The target is the heavy metal transporter from Bordetella flabilis, possibly just one domain of it.

Target sequence: MVLQYHVPDMSCDHCVKVIGEAVSQAVEGATVQADLRSHTVRVAGTEDKTAVEAAIRSAGYTPAAV

Starting antibody Fv, numbered sequentially along each chain: VH: QVQLQESGPGLVKPSETLSLTCTVSGGSISDGYDYWGWIRQPPGKGLEWIGSISSSGSTKYNPSLKSRVTISVDTSKNQFSLKMNSMTAADTAVYYCAREQSTYKVTPGVTKSTYVAYWGQGTLVTVSS VL: QSALTQPPSVSGAPGQRVAISCTGSSAEISADNNVHWYQQLPRTAPKLLIYGNDIRPSGVPDRFSGSQSGTSASLVITGLQPEDEADYFCQSTDSSLNSAVFGTGTKVTVL

Modelled complex:
Amino acid sequence: MVLQYHVPDMSCDHCVKVIGEAVSQAVEGATVQADLRSHTVRVAGTEDKTAVEAAIRSAGYTPAAV
Amino acid sequence: QVQLQESGPGLVKPSETLSLTCTVSGGSISDGYDYWGWIRQPPGKGLEWIGSISSSGSTKYNPSLKSRVTISVDTSKNQFSLKMNSMTAADTAVYYCAREQSTYKVTPGVTKSTYVAYWGQGTLVTVSS
Amino acid sequence: QSALTQPPSVSGAPGQRVAISCTGSSAEISADNNVHWYQQLPRTAPKLLIYGNDIRPSGVPDRFSGSQSGTSASLVITGLQPEDEADYFCQSTDSSLNSAVFGTGTKVTVL
């Protein structure tokens, strides 16, 4: 299963790195794929939506589940 | 919907310069998220990436073609262009303009990968004396 | 600059499964290097089919799927249909050259 989030304030390469590292550190086994144009973050390897969302928020970004 | 349309001559003499323009509609080149590229396909053969340019003018070129290729962008006209010097019969191909988008994989490290999201119709350029 | 290696052709009857391989060097295909796939119907421009190894853009049927392992990638078509008869190209980025690299292309024939 792949979790998907719309993160409208993810606007640059650095943002992707910060968000992805935060999710990977907070959620064991998670892998992240991100697309800047669509502001999309996809997370595989977990079903814990709350932990992933919290990790994105704690990195300073605004996730909305898709 | 974003559309891409190539324009330029269909016939070029050997040793002369090819000049093609791609007009973008249904979207803006100046968004800053994408690359705008050129790809060619000789008749009955495979695809060869020529190069791409960002809205800010940052370029990437196929190393085997780099010495004779220039890609430029005109954001005010919503267009980008290809010039290729010293054309030979081997350069006869269908030329496509392209909107290239990126995806990022975050695993150990961050990897950026670029793909062609939208292709133009293609224009045949024949090099013949 | 070498092309990624694909079989020249594969074929199947309607309803069958076909698979197309795409192989490159470790600089071209790896766990860190995504593979993308394009479908080119006869006398038309290519169209994006799969990106990021396995992501289907909106409008691509779920009978198309992609995967990547080691220095190889695969496109699978299940439930093969007559309209799937086309050329298929893989593409990656050569990380040492920062250059897009296409595969040699595979013609899919529906019997």
């Amino acid at each position: 299963m792949v979790l998907q989030y719309h993160v409208p304030d993810m606007s640059c390469d650095h943002c992707v790195k910060v968000i992805g590292e935060a999710v990977s550190q907070a959620v064991e086994g998670a892998t992240v794929q991100a697309d800047l144009r669509s502001h999309t973050v996809r997370v595989a390897g977990t079903e814990d939506k709350t932990a992933v969302e919290a990790a994105i928020r704690s990195a300073g970004y605004t996730p909305a589940a898709v | 919907q974003v559309q891409l349309q190539e324009s330029g001559p269909g016939l070029v003499k050997p040793s002369e310069t090819l000049s093609l323009t791609c007009t973008v509609s249904g979207g803006s080149i100046s968004d800053g998220y994408d690359y705008w590229g050129w790809i060619r396909q000789p008749p009955g053969k495979g695809l060869e990436w020529i190069g791409s340019i960002s809205s800010s003018g940052s370029t990437k070129y196929n190393p085997s073609l780099k010495s004779r290729v220039t890609i430029s962008v005109d954001t005010s006209k919503n267009q980008f262009s290809l010039k290729m010097n010293s054309m030979t019969a081997a350069d006869t191909a269908v030329y496509y303009c392209a909107r290239e988008q990126s995806t990022y994989k975050v695993t150990p490290g961050v990897t950026k990968s670029t793909y062609v999201a939208y292709w133009g119709q293609g224009t045949l350029v024949t090099v013949s004396s | 600059q070498s092309a990624l290696t694909q079989p020249p052709s594969v074929s199947g009857a309607p309803g069958q499964r076909v698979a197309i391989s795409c192989t490159g060097s470790s600089a071209e295909i790896s766990a860190d290097n995504n593979v993308h796939w394009y479908q080119q119907l006869p006398r038309t421009a290519p169209k994006l089919l799969i990106y990021g190894n396995d992501i289907r853009p909106s409008g691509v049927p779920d009978r198309f799927s992609g995967s990547q392992s080691g220095t190889s990638a695969s496109l699978v078509i299940t439930g093969l249909q007559p309209e799937d008869e086309a050329d298929y190209f893989c593409q990656s980025t050569d990380s040492s050259l920062n250059s897009a690299v296409f595969g040699t292309g595979t013609k899919v024939t529906v019997l």

All structures and changes in binding here are computed predictions, not measurements.

Round 1 tries VH Gln101→Arg, VH Val110→Leu and VL Glu28→Ser. Gln101 lies against target Arg37 and Val110 against target Lys17, while Glu28 has no steady contact. Predicted affinity goes down. The variant has no reliable pose to show why, and the starting design remains the running best.

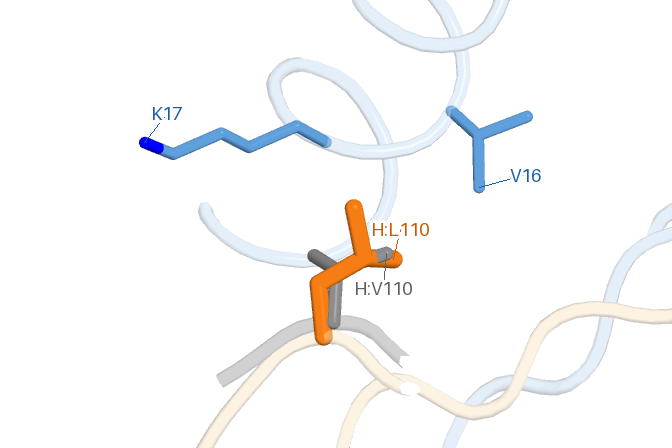
VH Val110→Leu beside target Val16 and Lys17, with the old side chain gray, the new one orange and target residues blue. The close-ups each come from a single predicted structure, whose polar contacts are dashed; the text counts only contacts that most of the models share.

Round 2 combines VH Val110→Leu with VH Gly32→Ser and VL Ser95→Ile, two positions without steady target contacts. This variant is predicted to bind far worse. Again the model cannot place it confidently. Leu110 is common to both rounds, but with other substitutions alongside, that does not establish blame.

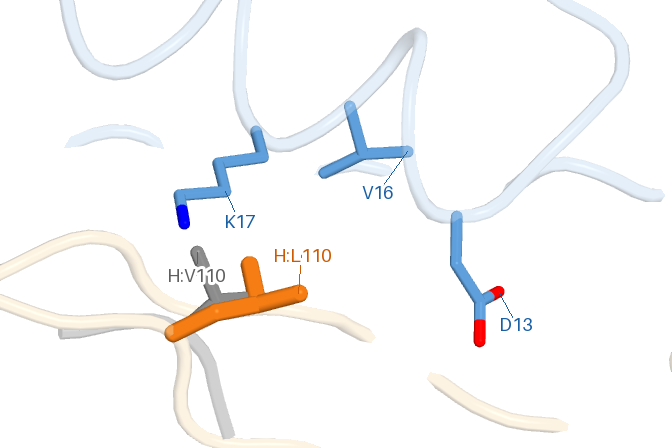
VH Val110→Leu with target Asp13, Val16 and Lys17.

Round 3 makes VH Thr103→Ile, VL Asn33→Thr and VL Thr93→Ile. Only Thr103, in CDR-H3, engages the target, hydrogen bonding to Gln33 and Asp35. The complex is predicted to be tighter, and it becomes the running best. Ile103 packs against those same strand residues, while the VL positions still make no steady contact. VH Lys112 gains a salt bridge to target Asp13, and VH Gln101 a hydrogen bond to target Arg37, though VH Asp31 and Asp34 lose their bridges to Arg37. Covering the strand with a hydrophobic side chain may help, but the credit cannot be divided.

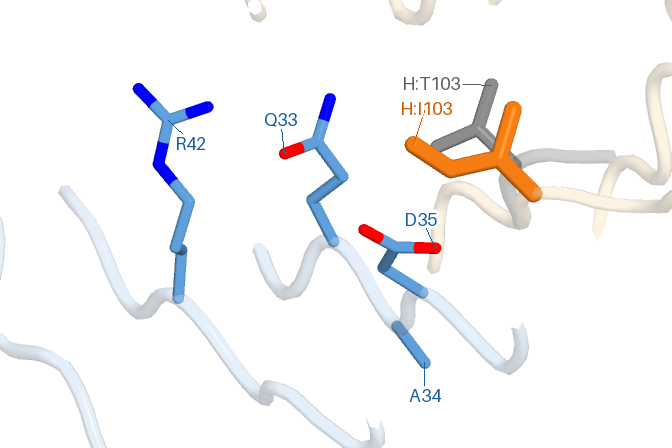
VH Thr103→Ile with target Gln33, Ala34, Asp35 and Arg42.

Round 4 tests VH Tyr33→Thr, VH Tyr118→Lys and VL Tyr51→Pro. Tyr33 rests on target Ser11 and Cys12, Tyr118 grazes target Arg37, and Tyr51 hydrogen bonds to target Asp35 while packing against it and Arg37. Think of this as a large downgrade to predicted binding. No dependable pose emerges. Losing three aromatic rings could be costly, as could a framework proline.

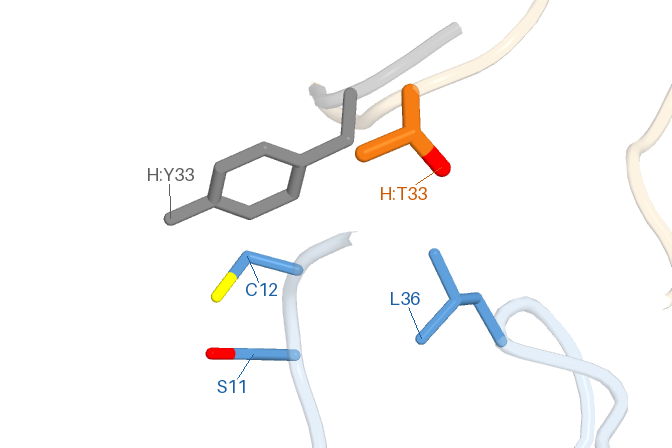
VH Tyr33→Thr with target Ser11, Cys12 and Leu36.

Round 5 brings VH Ile103→Val, VL Asp54→Phe and VL Ile55→Leu. Ile103 covers target Gln33 and Asp35, Asp54 forms a salt bridge with target Arg42, and Ile55 brushes all three. There is reason to expect weaker binding. The pose shifts: Val103 only skims target Gln33 and Ala34, Phe54 lies on Val2 and Gln33, and Leu55 meets Arg42. Thinner packing at 103 or the lost bridge may contribute.

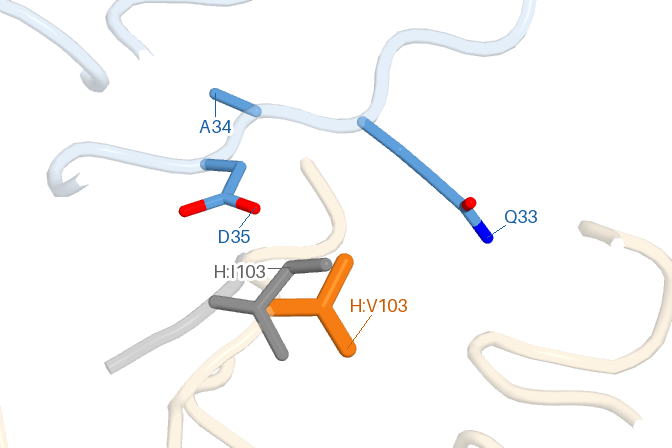
VH Ile103→Val with target Gln33, Ala34 and Asp35.

Round 6 changes VH Lys112→His, VL Gly52→Thr and VL Ile55→Gly. Lys112 pairs with target Asp13, the Gly52 backbone hydrogen bonds to target Gln33, and Ile55 lightly touches the same strand region. The computed verdict is much looser binding than the running best. With no trustworthy pose, I can only suggest that the mostly neutral histidine replaces lysine poorly, or that threonine crowds a close backbone approach.

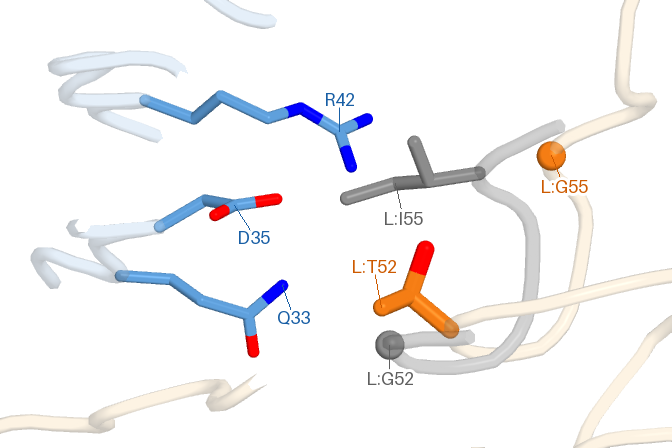
VL Gly52→Thr and Ile55→Gly with target Gln33, Asp35 and Arg42.

Round 7 makes one substitution, VH Lys112→Leu, at the partner of target Asp13. Predicted affinity drops sharply. Leucine finds no steady contact, and the hydrogen bond from VH Gln101 to target Arg37 also disappears. Since nothing else is substituted, the lysine clearly matters in this design, presumably because its length and charge let it reach the carboxylate.

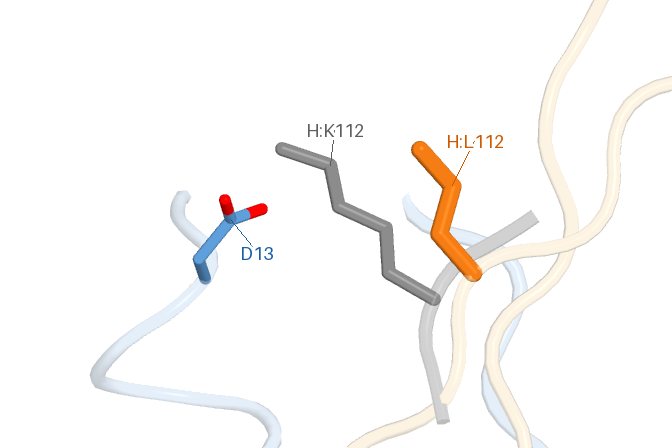
VH Lys112→Leu with target Asp13.

Round 8 revisits VH Gln101→Arg and VH Val110→Leu, now with VL Asn53→Asp. Gln101 hydrogen bonds to target Arg37, and the other two currently have no steady contact. The variant is predicted to bind better, and all three carry forward. Leu110 reaches Val16 on the target helix, while Asp53 makes no steady contact. Arg101 packs against Arg37 despite their like charges, perhaps tolerated because VH Asp31 and Asp34 regain their bridges to it. The same VH pair fared worse in round 1, so its value seems to depend on the surrounding sequence.

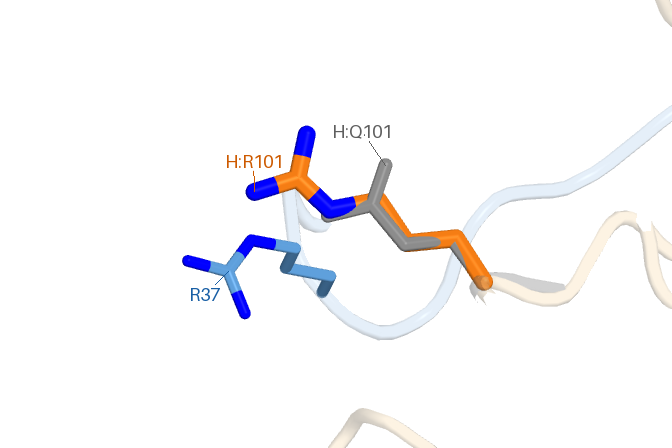
VH Gln101→Arg with target Arg37, the old binder overlaid on the new pose.

Round 9 tries VH Lys105→Val, VH Val106→Ile and VL Asn34→Leu. Lys105 lies along target Thr31 and Gln33, Val106 sits on target Gly20 and pairs backbones with Val32, and Asn34 hydrogen bonds to target Gln33. The modelled complex is far less tight than the running best, and its pose is uncertain. Leucine cannot make asparagine's side-chain hydrogen bond, and isoleucine may fit poorly over Gly20, but neither is tested alone.

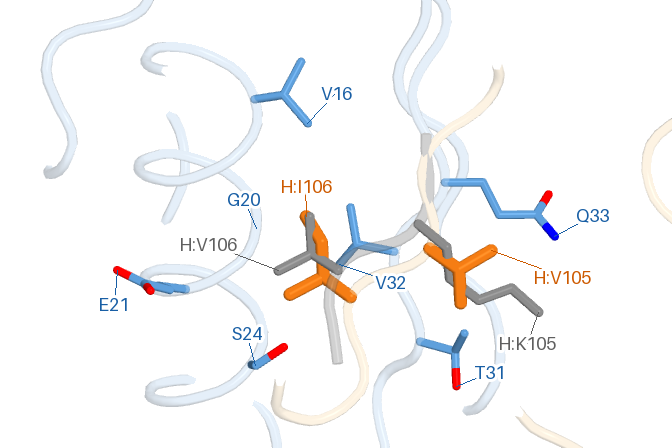
VH Val106→Ile and Lys105→Val with target residues including Gly20, Thr31, Val32 and Gln33.

Round 10 pairs VH Val106→Ser, at the contact with target Gly20 and Val32, with VH Thr107→Asn, where threonine rests on target Thr31. Count this as a major predicted downgrade. Ser106 keeps the backbone bond but loses the packing on Gly20, while Asn107 adds a hydrogen bond to Thr31. A helix glycine leaves a shallow hollow, and valine plausibly fills it better than a small polar residue.

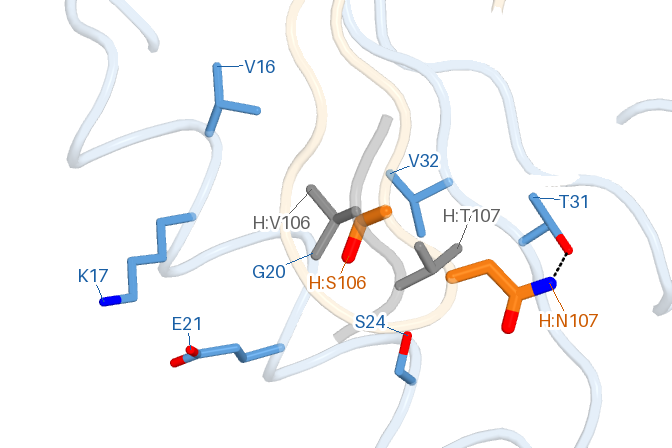
VH Val106→Ser and Thr107→Asn with target residues including Gly20, Thr31 and Val32.

Round 11 makes VH Arg101→Gly, Leu110→Val and Ser113→Thr. Arg101 packs against target Arg37, Leu110 against target Val16, and Ser113 has no steady partner. Expect much weaker binding. Gly101 and Thr113 make no steady contact, Val110 touches Lys17 instead of Val16, and VH Asp31 and Asp34 lose their bridges to Arg37. Shortening two contacting side chains probably costs packing, and glycine may also loosen the loop.

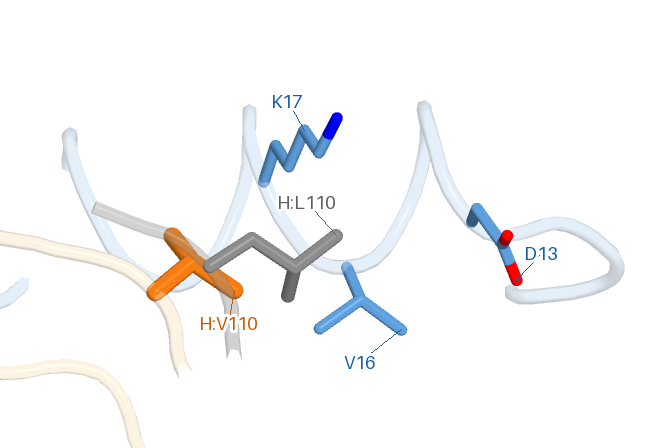
VH Leu110→Val with target Asp13, Val16 and Lys17.

Round 12 tests VH Asp34→Glu, Arg101→Ile and Leu110→Arg. Asp34 and Arg101 both meet target Arg37, the former through a salt bridge, and Leu110 touches target Val16. The predicted result is a far looser binder. There is no convincing pose to inspect, though arginine at 110 would put a charge by hydrophobic Val16 and positive Lys17.

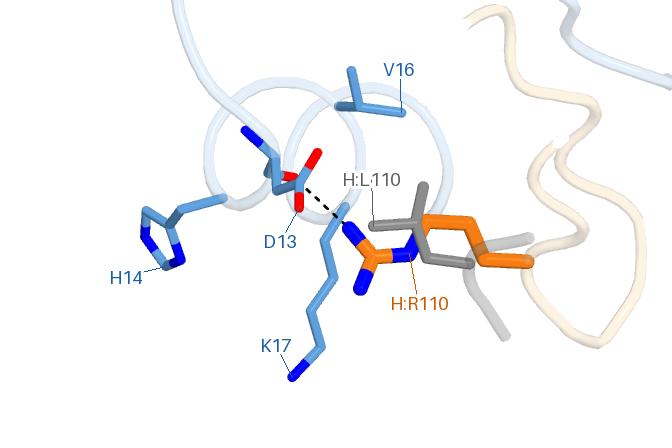
VH Leu110→Arg with target Asp13, His14, Val16 and Lys17.

Round 13 changes only VH Gly32→Arg, a CDR-H1 position with no steady contact. Predicted affinity goes up, making this the running best. The arginine hydrogen bonds to the backbone of target Ser11. Its long side chain apparently extends the interface to that loop without disturbing existing contacts.

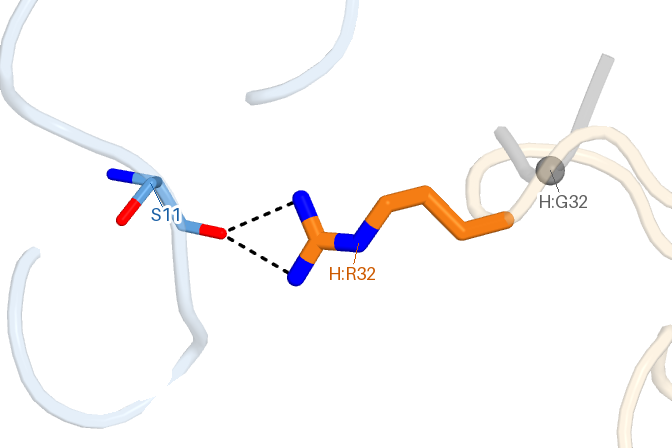
VH Gly32→Arg with target Ser11.

Round 14 combines VH Gly109→Thr and Leu110→Phe. Gly109 has no steady partner, and Leu110 touches target Val16. The variant is expected to bind better, and both substitutions stay. Phe110 spreads across target Asp13, Val16 and Lys17, and the bridge from VH Lys112 to Asp13, which had lapsed, returns. Broader coverage of the helix is the natural explanation, although Thr109 could help shape the loop without touching the target.

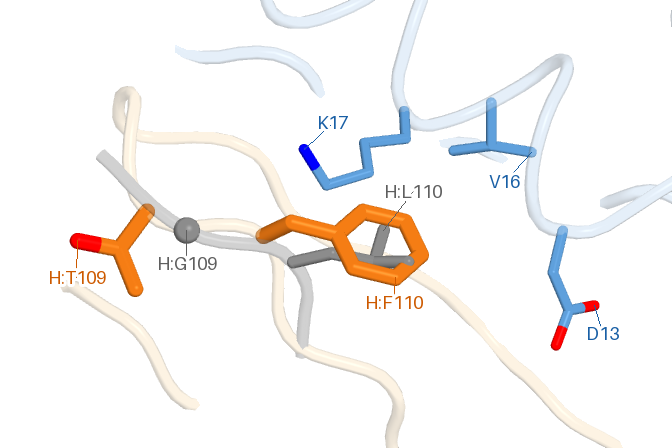
VH Leu110→Phe and Gly109→Thr with target Asp13, Val16 and Lys17.

Round 15 tries VH Lys112→Pro and VL Gly52→Asn, at the salt bridge to target Asp13 and the backbone hydrogen bond to target Gln33. The complex is predicted to be much less tight, with no settled pose. Losing the lysine's charge fits round 7, though proline's rigidity or the added bulk at VL 52 could also hurt.

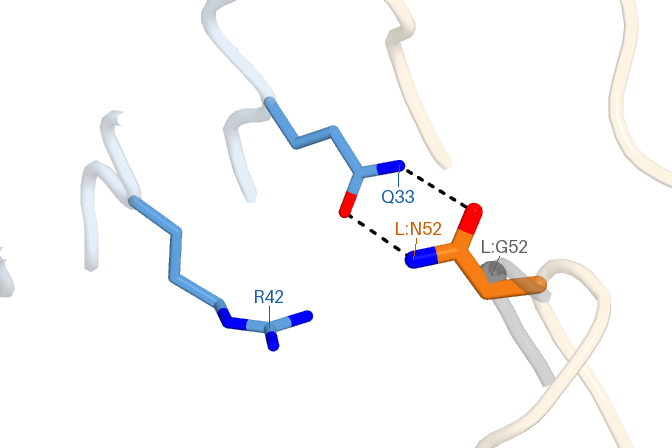
VL Gly52→Asn with target Gln33 and Arg42.

Round 16 makes VH Asp31→His, VH Tyr104→Phe and VL Ile55→Ala. Asp31 bridges to target Arg37, and Ile55 leans on target Arg42. Tyr104 packs against target Asp13, Val16, Ala34 and Leu36, hydrogen bonds to Asp13 and pairs backbones with Ala34. Think of this as a steep downgrade in the model. Phe104 keeps the backbone bond and most of the packing but lacks the hydroxyl for Asp13. His31 loses its contact, and Ala55 hardly reaches Arg42. The three losses may add up.

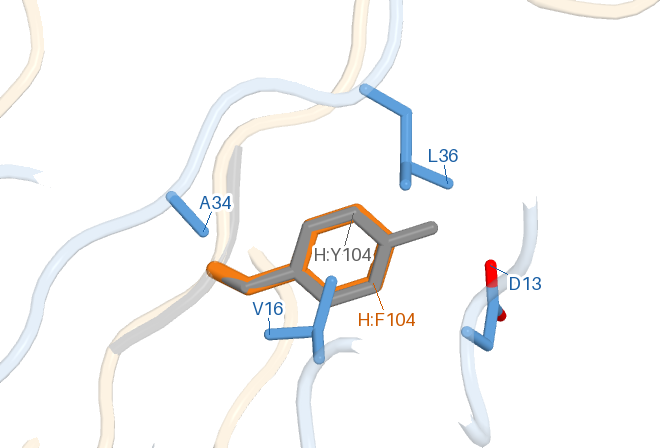
VH Tyr104→Phe with target Asp13, Val16, Ala34 and Leu36.

Round 17 tests VH Arg32→Lys, VH Tyr33→Leu and VL Asp54→Tyr. Arg32 bonds to the target Ser11 backbone, Tyr33 packs against target Leu36 and Arg37, and Asp54 bridges to target Arg42. There is reason to expect neither stronger nor weaker binding, so the running best stands. Leu33 keeps both contacts, Lys32 has no steady one, and Tyr54 lies on target Val2 and Gln33. The bridge from VH Lys112 also goes. New packing may offset the polar losses, but the contacts do not settle this.

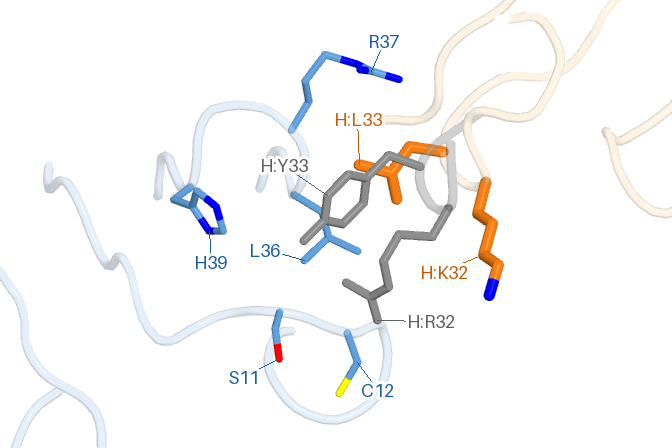
VH Tyr33→Leu and Arg32→Lys with target residues including Ser11, Leu36 and Arg37.

The overall best is the round 14 design, with a confidently modelled interface and far better predicted binding than the start. It carries VH Arg32, Arg101, Ile103, Thr109 and Phe110, plus VL Thr33, Asp53 and Ile93.

Final sequence: VH: QVQLQESGPGLVKPSETLSLTCTVSGGSISDRYDYWGWIRQPPGKGLEWIGSISSSGSTKYNPSLKSRVTISVDTSKNQFSLKMNSMTAADTAVYYCARERSIYKVTPTFTKSTYVAYWGQGTLVTVSS VL: QSALTQPPSVSGAPGQRVAISCTGSSAEISADTNVHWYQQLPRTAPKLLIYGDDIRPSGVPDRFSGSQSGTSASLVITGLQPEDEADYFCQSIDSSLNSAVFGTGTKVTVL

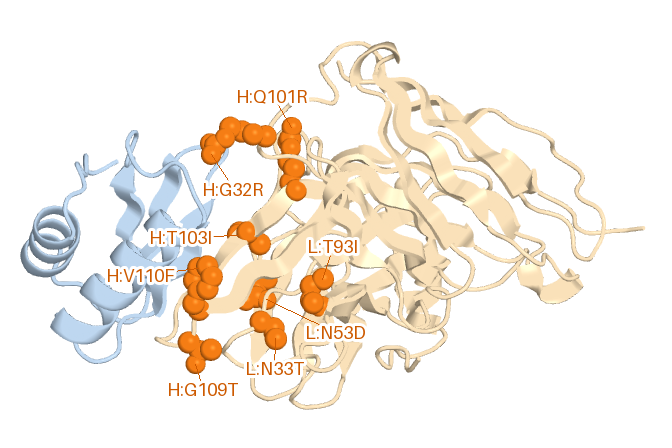
The final complex, target pale blue and binder pale orange, with side chains that differ from the start as orange spheres.

Against this target, the predictions favor a CDR-H3 that pairs backbones with target Val32 and Ala34 while covering the neighboring helix. That means tyrosine at VH 104, valine at VH 106 over target Gly20, isoleucine at VH 103 on target Gln33, and a large hydrophobic residue at VH 110 over target Val16.

Around that core, they favor lysine at VH 112 for target Asp13, arginine at VH 32 for the target Ser11 backbone, and aspartates at VH 31 and 34 for target Arg37, with VH Arg101 packed alongside. VL Asn34 and Gly52 hold target Gln33, while VH 33 and VL 54 appear more flexible in what they accept.

The predictions argue against shrinking the core side chains, making VH 106 polar, charging VH 110, enlarging VL Gly52 or replacing VH Lys112. Only VH Arg32 and Lys112 are tested by single substitutions, so the other preferences are less certain.